Designing a minibinder against tetratricopeptide repeat protein 38

The surface covered by the binder was a largely helical face of tetratricopeptide repeat protein 38 from Strongyloidea, mixing aromatic and aliphatic side chains with histidines and charged groups. The binder was a 69-residue, three-helix protein. All structures were models, and every effect on binding was predicted from them rather than measured.

Target sequence: MWAFGLEECEQYDQAEKEAVKALNLNRFDCWATHARAHCMLMQGRMDEGINFMESTVEEWSPGWIIATHNYWHNTLFYIEKGDYETPLTIFDNEVCRRANKNNHSVLEMADAASLLWRLELEGVDVGDR

Starting binder: QSESEIFREFLRLFRRLSAVMPAAGMTPRMYDHVYDDLWFSMVDAENYEEAKEIFEEYIEELKERLENQ

Binder helix 1 lay along the target from V106 to W117, while helix 2 reached target W31, H38, H69 and W72. Each mutant was made from the best design so far, called the parent, and compared with it.

Q69S yielded a binder predicted to be equivalent to the parent. Neither glutamine nor serine at the binder's C-terminus made steady contact with the target, so there was probably little to gain or lose.

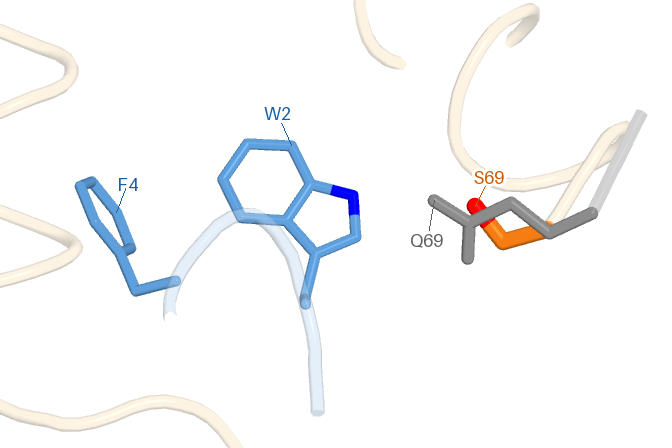
Q69S, with the old side chain in gray, the new one in orange, and target W2 and F4 in blue. These views use one predicted model apiece and draw its polar contacts as dashes; the discussion ignores those that don't recur across predictions.

The binder with F7K was a stronger predicted hit and became the parent. In helix 1, phenylalanine had packed against target A112, A113 and L116, whereas lysine only grazed M109, A113, L116 and R129. Giving up hydrophobic packing usually costs something, and the contacts did not explain this gain.

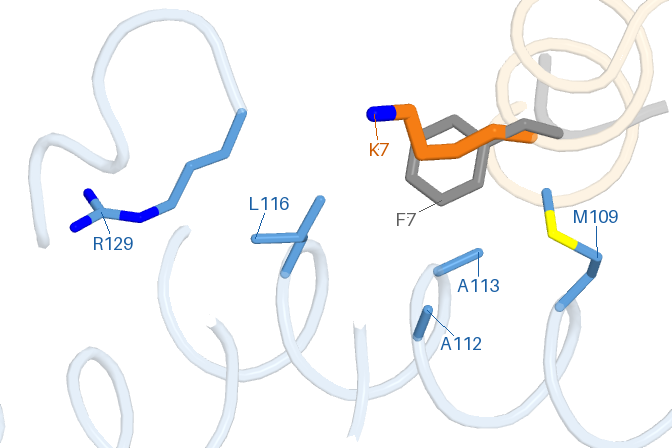
F7K beside target M109, A112, A113, L116 and R129.

When M42F/N47D was applied, modelled binding weakened. Binder M42, in helix 2, had rested on target L107, and phenylalanine reached A110 as well. Loop position 47 skimmed target V106 with either side chain. The rigid ring may have fitted poorly despite its extra reach, but the new charge could also have been responsible.

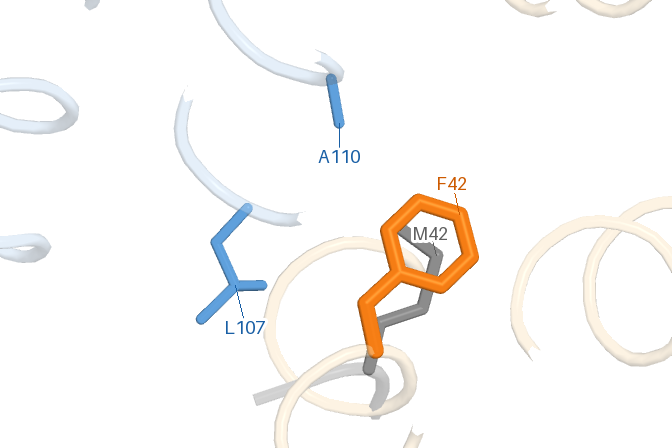
M42F with target L107 and A110.

My read on E3P/L11K was a probable gain in predicted affinity, and this mutant became the parent, with F7K retained. Near the start of helix 1, where proline is often tolerated, P3 gave up the glutamate's packing on target H104 and M109 and merely brushed N100 and M109. K11 lost the leucine's contact with target A113, kept W117 and formed a salt bridge with E120. Lysine suits such a site because its carbon chain can lie on a ring while its tip meets an acid, although neither mutation was tested alone.

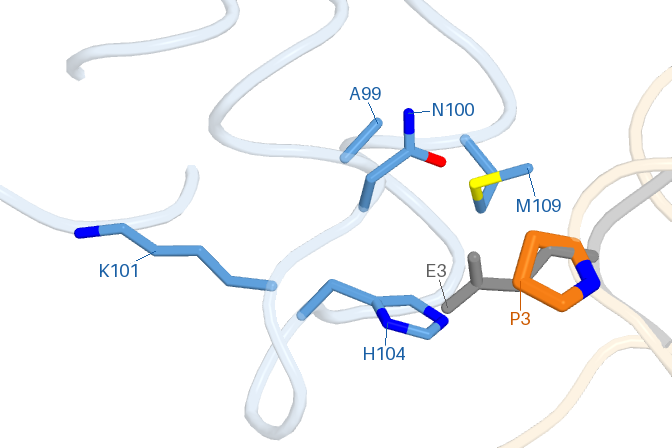
E3P near target N100, H104 and M109.

F14M/M26W gave a binder computed to match the parent. In helix 1, methionine kept the phenylalanine's packing on target A110, S114 and W117, losing A113. In the following loop, W26 lost the methionine's contact with target W2. A flexible hydrophobic chain could apparently stand in for the ring at position 14.

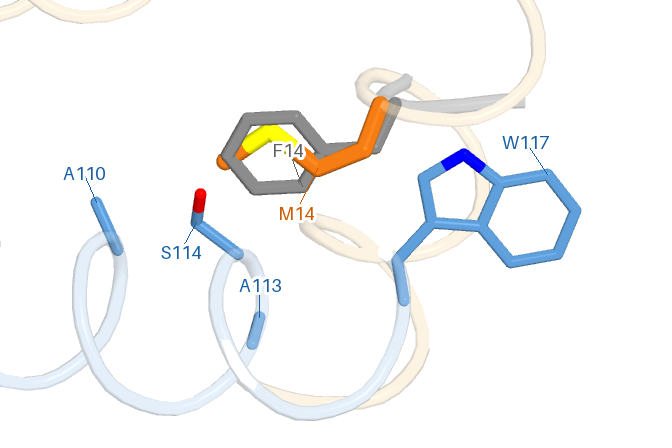
F14M against target A110, A113, S114 and W117.

The I6V mutant was a comparable hit to the parent in the predictions. Both side chains packed from helix 1 onto target M109, so the smaller valine seemed sufficient.

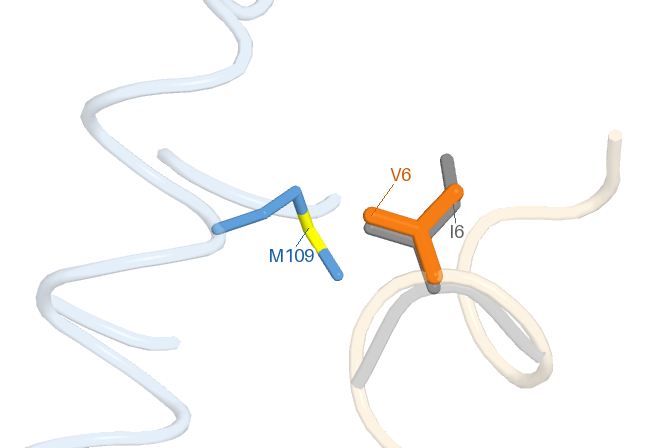
I6V against target M109.

With P28K applied, binding was expected to persist unchanged. Proline, early in helix 2, had made only glancing contact with target R118 and E122. Lysine packed on both and formed a salt bridge with E122. The lack of benefit may reflect how strongly water competes for charges at an interface edge.

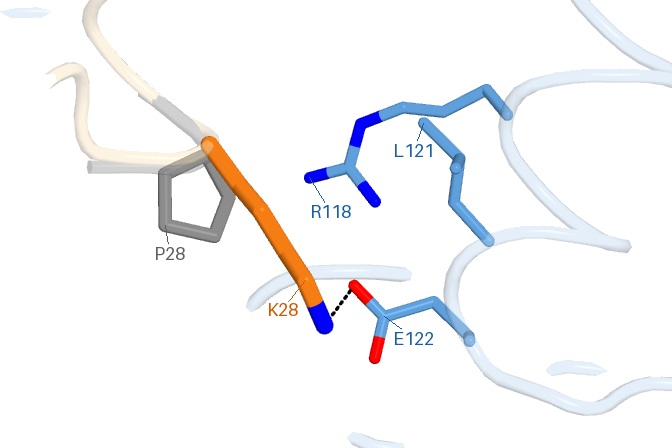
P28K with target R118, L121 and E122.

For M26K/M30L, my read of the prediction was probably no real difference. Both methionines, in the loop and helix 2, had touched target W2, and neither replacement held a steady contact. Binder K11 also exchanged target W117 and E120 for a hydrogen bond to the R129 backbone. The W2 contacts thus appeared dispensable.

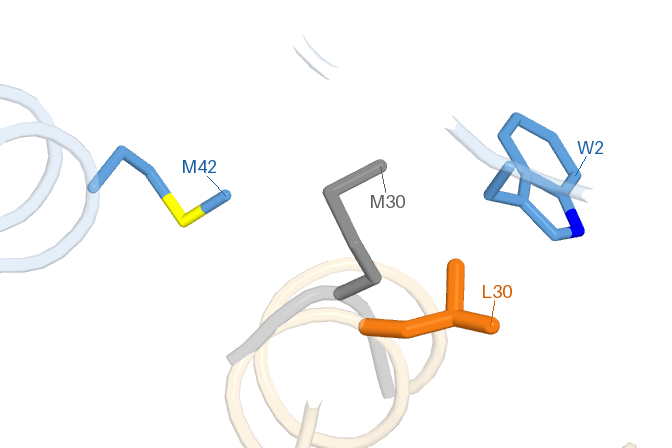
M30L near target W2 and M42.

P28R/Y35I produced a binder with about the parent's predicted affinity. R28 formed a salt bridge with target E122 and a hydrogen bond to the L121 backbone, but lay against the like-charged R118. In helix 2, Y35 had packed on target W72 and S114 and hydrogen-bonded to D111 and the backbone of A110 and D111. Isoleucine kept only W72. Either those bonds mattered little or the arginine offset their loss.

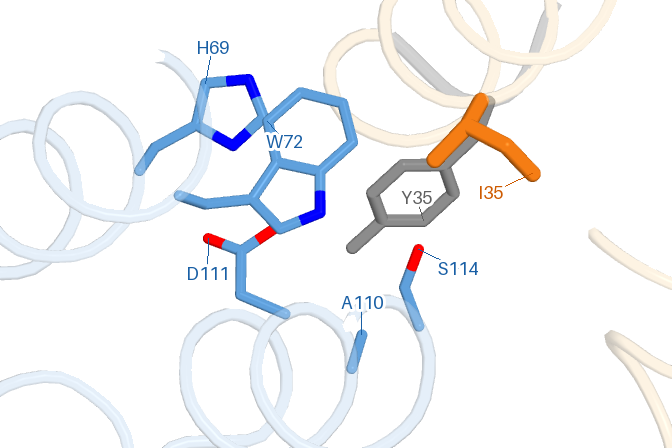
Y35I among target H69, W72, A110, D111 and S114.

The binder carrying K7L/Y35D was a weaker predicted hit. L7 packed on target A112 and A113, whereas the parent's lysine lay on M109. D35 lost the tyrosine's hydrogen bonds, but touched target W72 and W117, hydrogen-bonded to S114 and formed a salt bridge with R118. Placing a carboxylate near target D111 may have been costly. So may the return to a hydrophobic residue at position 7, since lysine had outperformed phenylalanine there.

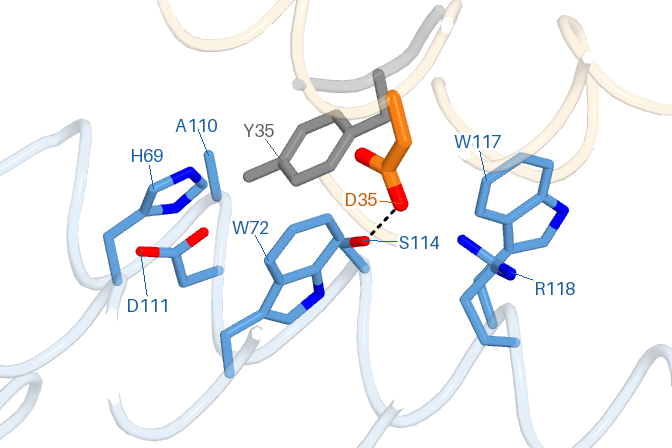
Y35D with target W72, D111, S114, W117 and R118.

When P22L was introduced, modelled binding stayed about level. Neither residue, late in helix 1, engaged the target steadily, so the added hydrophobic surface had no evident partner.

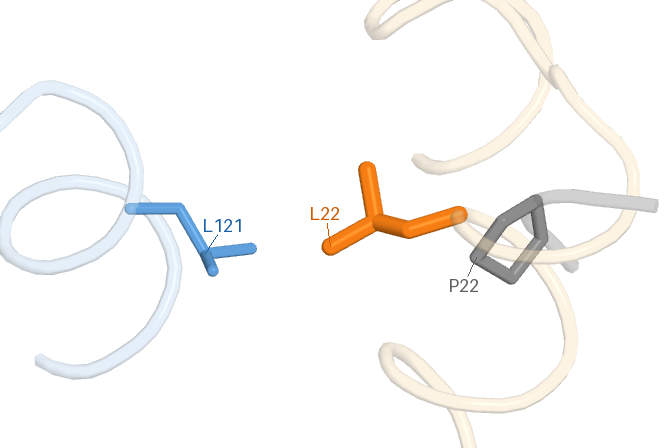
P22L near target L121.

I read M42I as a probable loss in predicted affinity. Isoleucine still packed on target L107, but binder A51, in helix 3, lost contact with V106. Branching close to the backbone may have disturbed the local fit, and this time the loss belonged to position 42 alone.

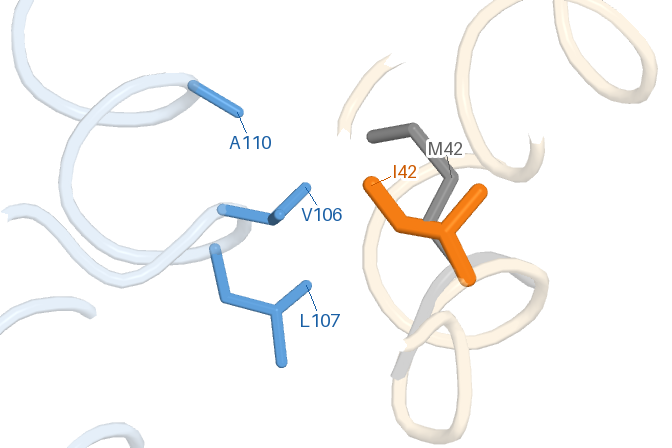
M42I with target V106, L107 and A110.

M42N/L62E yielded a binder modelled as equivalent to the parent. Asparagine kept the contact with target L107, while E62, in helix 3, lost the leucine's faint touch on W2. Binder W39 traded its hydrogen bond to target H69 for one to the L107 backbone. The A51 contact with target V106 vanished here too, so its loss alone could not explain M42I. Shape at position 42 seemed to matter more than hydrophobicity.

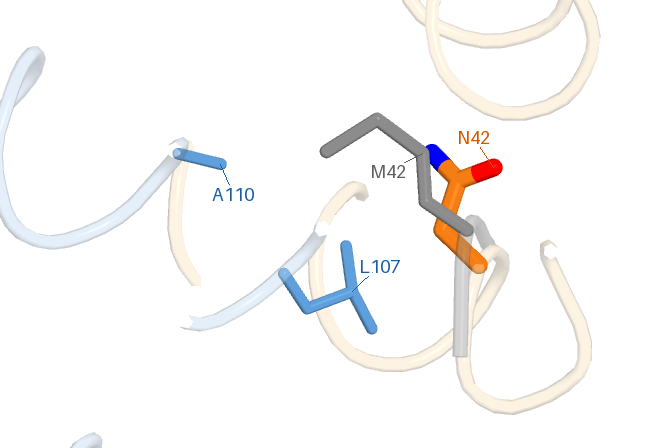
M42N with target L107 and A110.

The F14W/A24E mutant was a far weaker hit by prediction. Tryptophan retained only target W117, losing A110, A113 and S114, and E24 lost the alanine's slight contact with W2 at the end of helix 1. Binder R29 also lost its salt bridge with target E80 and its hydrogen bond to the target M42 backbone. Since methionine had been tolerated at position 14, the larger ring plausibly failed to fit and shifted the binder, though A24E may have contributed.

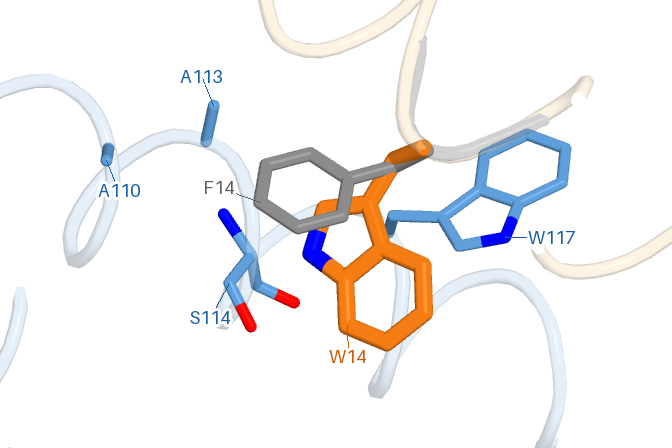
F14W with target A110, A113, S114 and W117.

Once R29Y/L66M was applied, computed binding weakened. From helix 2, R29 had packed on target L41 and M42, hydrogen-bonded to the latter's backbone and paired with E80. Tyrosine, lacking the charge and flexibility, scarcely reached E80. In helix 3, M66 gave up only a marginal contact with target W2, making the arginine's removal the likelier cause.

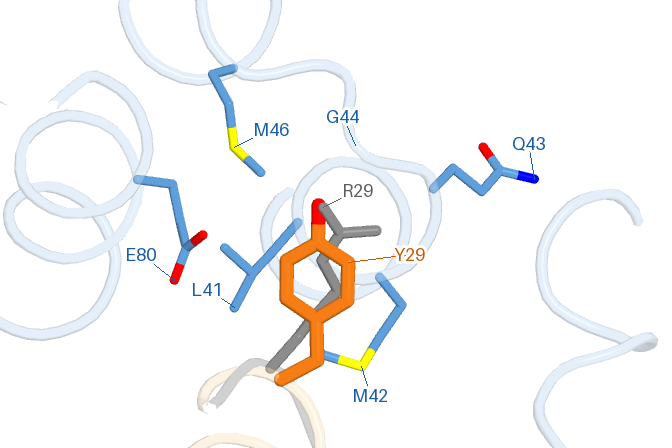
R29Y with target L41, M42 and E80.

My reading of A24R/Y31M was probably no real change in predicted affinity. R24 made no steady contact, and in helix 2, methionine kept the tyrosine's packing on target L121 but lost R118. Binder K11 again left target E120 for the R129 backbone, suggesting that its salt bridge was replaceable.

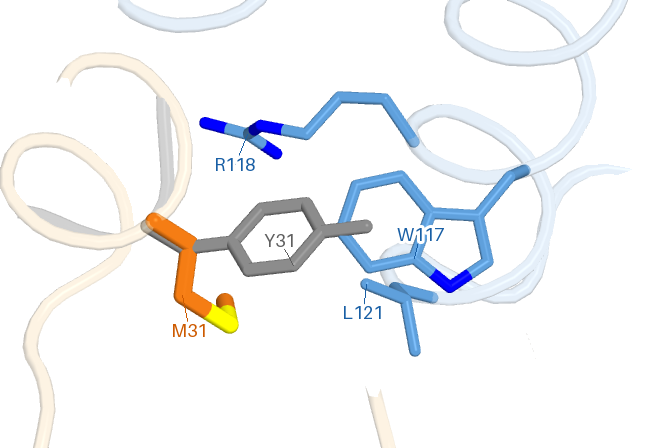
Y31M with target W117, R118 and L121.

The best design overall carried E3P/F7K/L11K. It was predicted to bind better than the start, and its interface was modelled with confidence.

Final binder: QSPSEIKREFKRLFRRLSAVMPAAGMTPRMYDHVYDDLWFSMVDAENYEEAKEIFEEYIEELKERLENQ

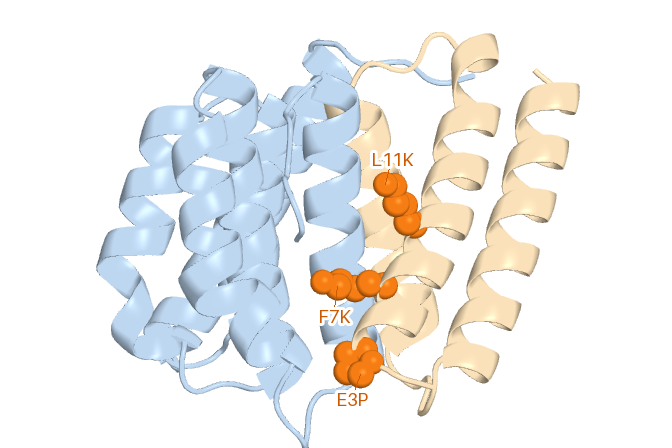
The final complex, with the target in pale blue, the binder in pale orange and the mutated side chains as orange spheres.

On helix 1, the predictions favored lysine at position 7, proline at 3 together with lysine at 11, and phenylalanine or methionine at 14 against target S114 and W117. On helix 2, they favored arginine at 29 facing target E80, tyrosine or isoleucine at 35 against W72, and methionine or asparagine at 42 against L107. Binder F10, D32, H33, D36, W39 and F40 supplied much of the remaining packing and polar bonding, but were never varied.

The clearest single mutation to avoid was M42I. The predictions also argued against tryptophan at 14, tyrosine at 29, aspartate at 35 and phenylalanine at 42, although each was seen only alongside another mutation. In the models, this target favored side chains that fitted its central helices, while extra charge pairs near E122 and contacts with W2 made little difference.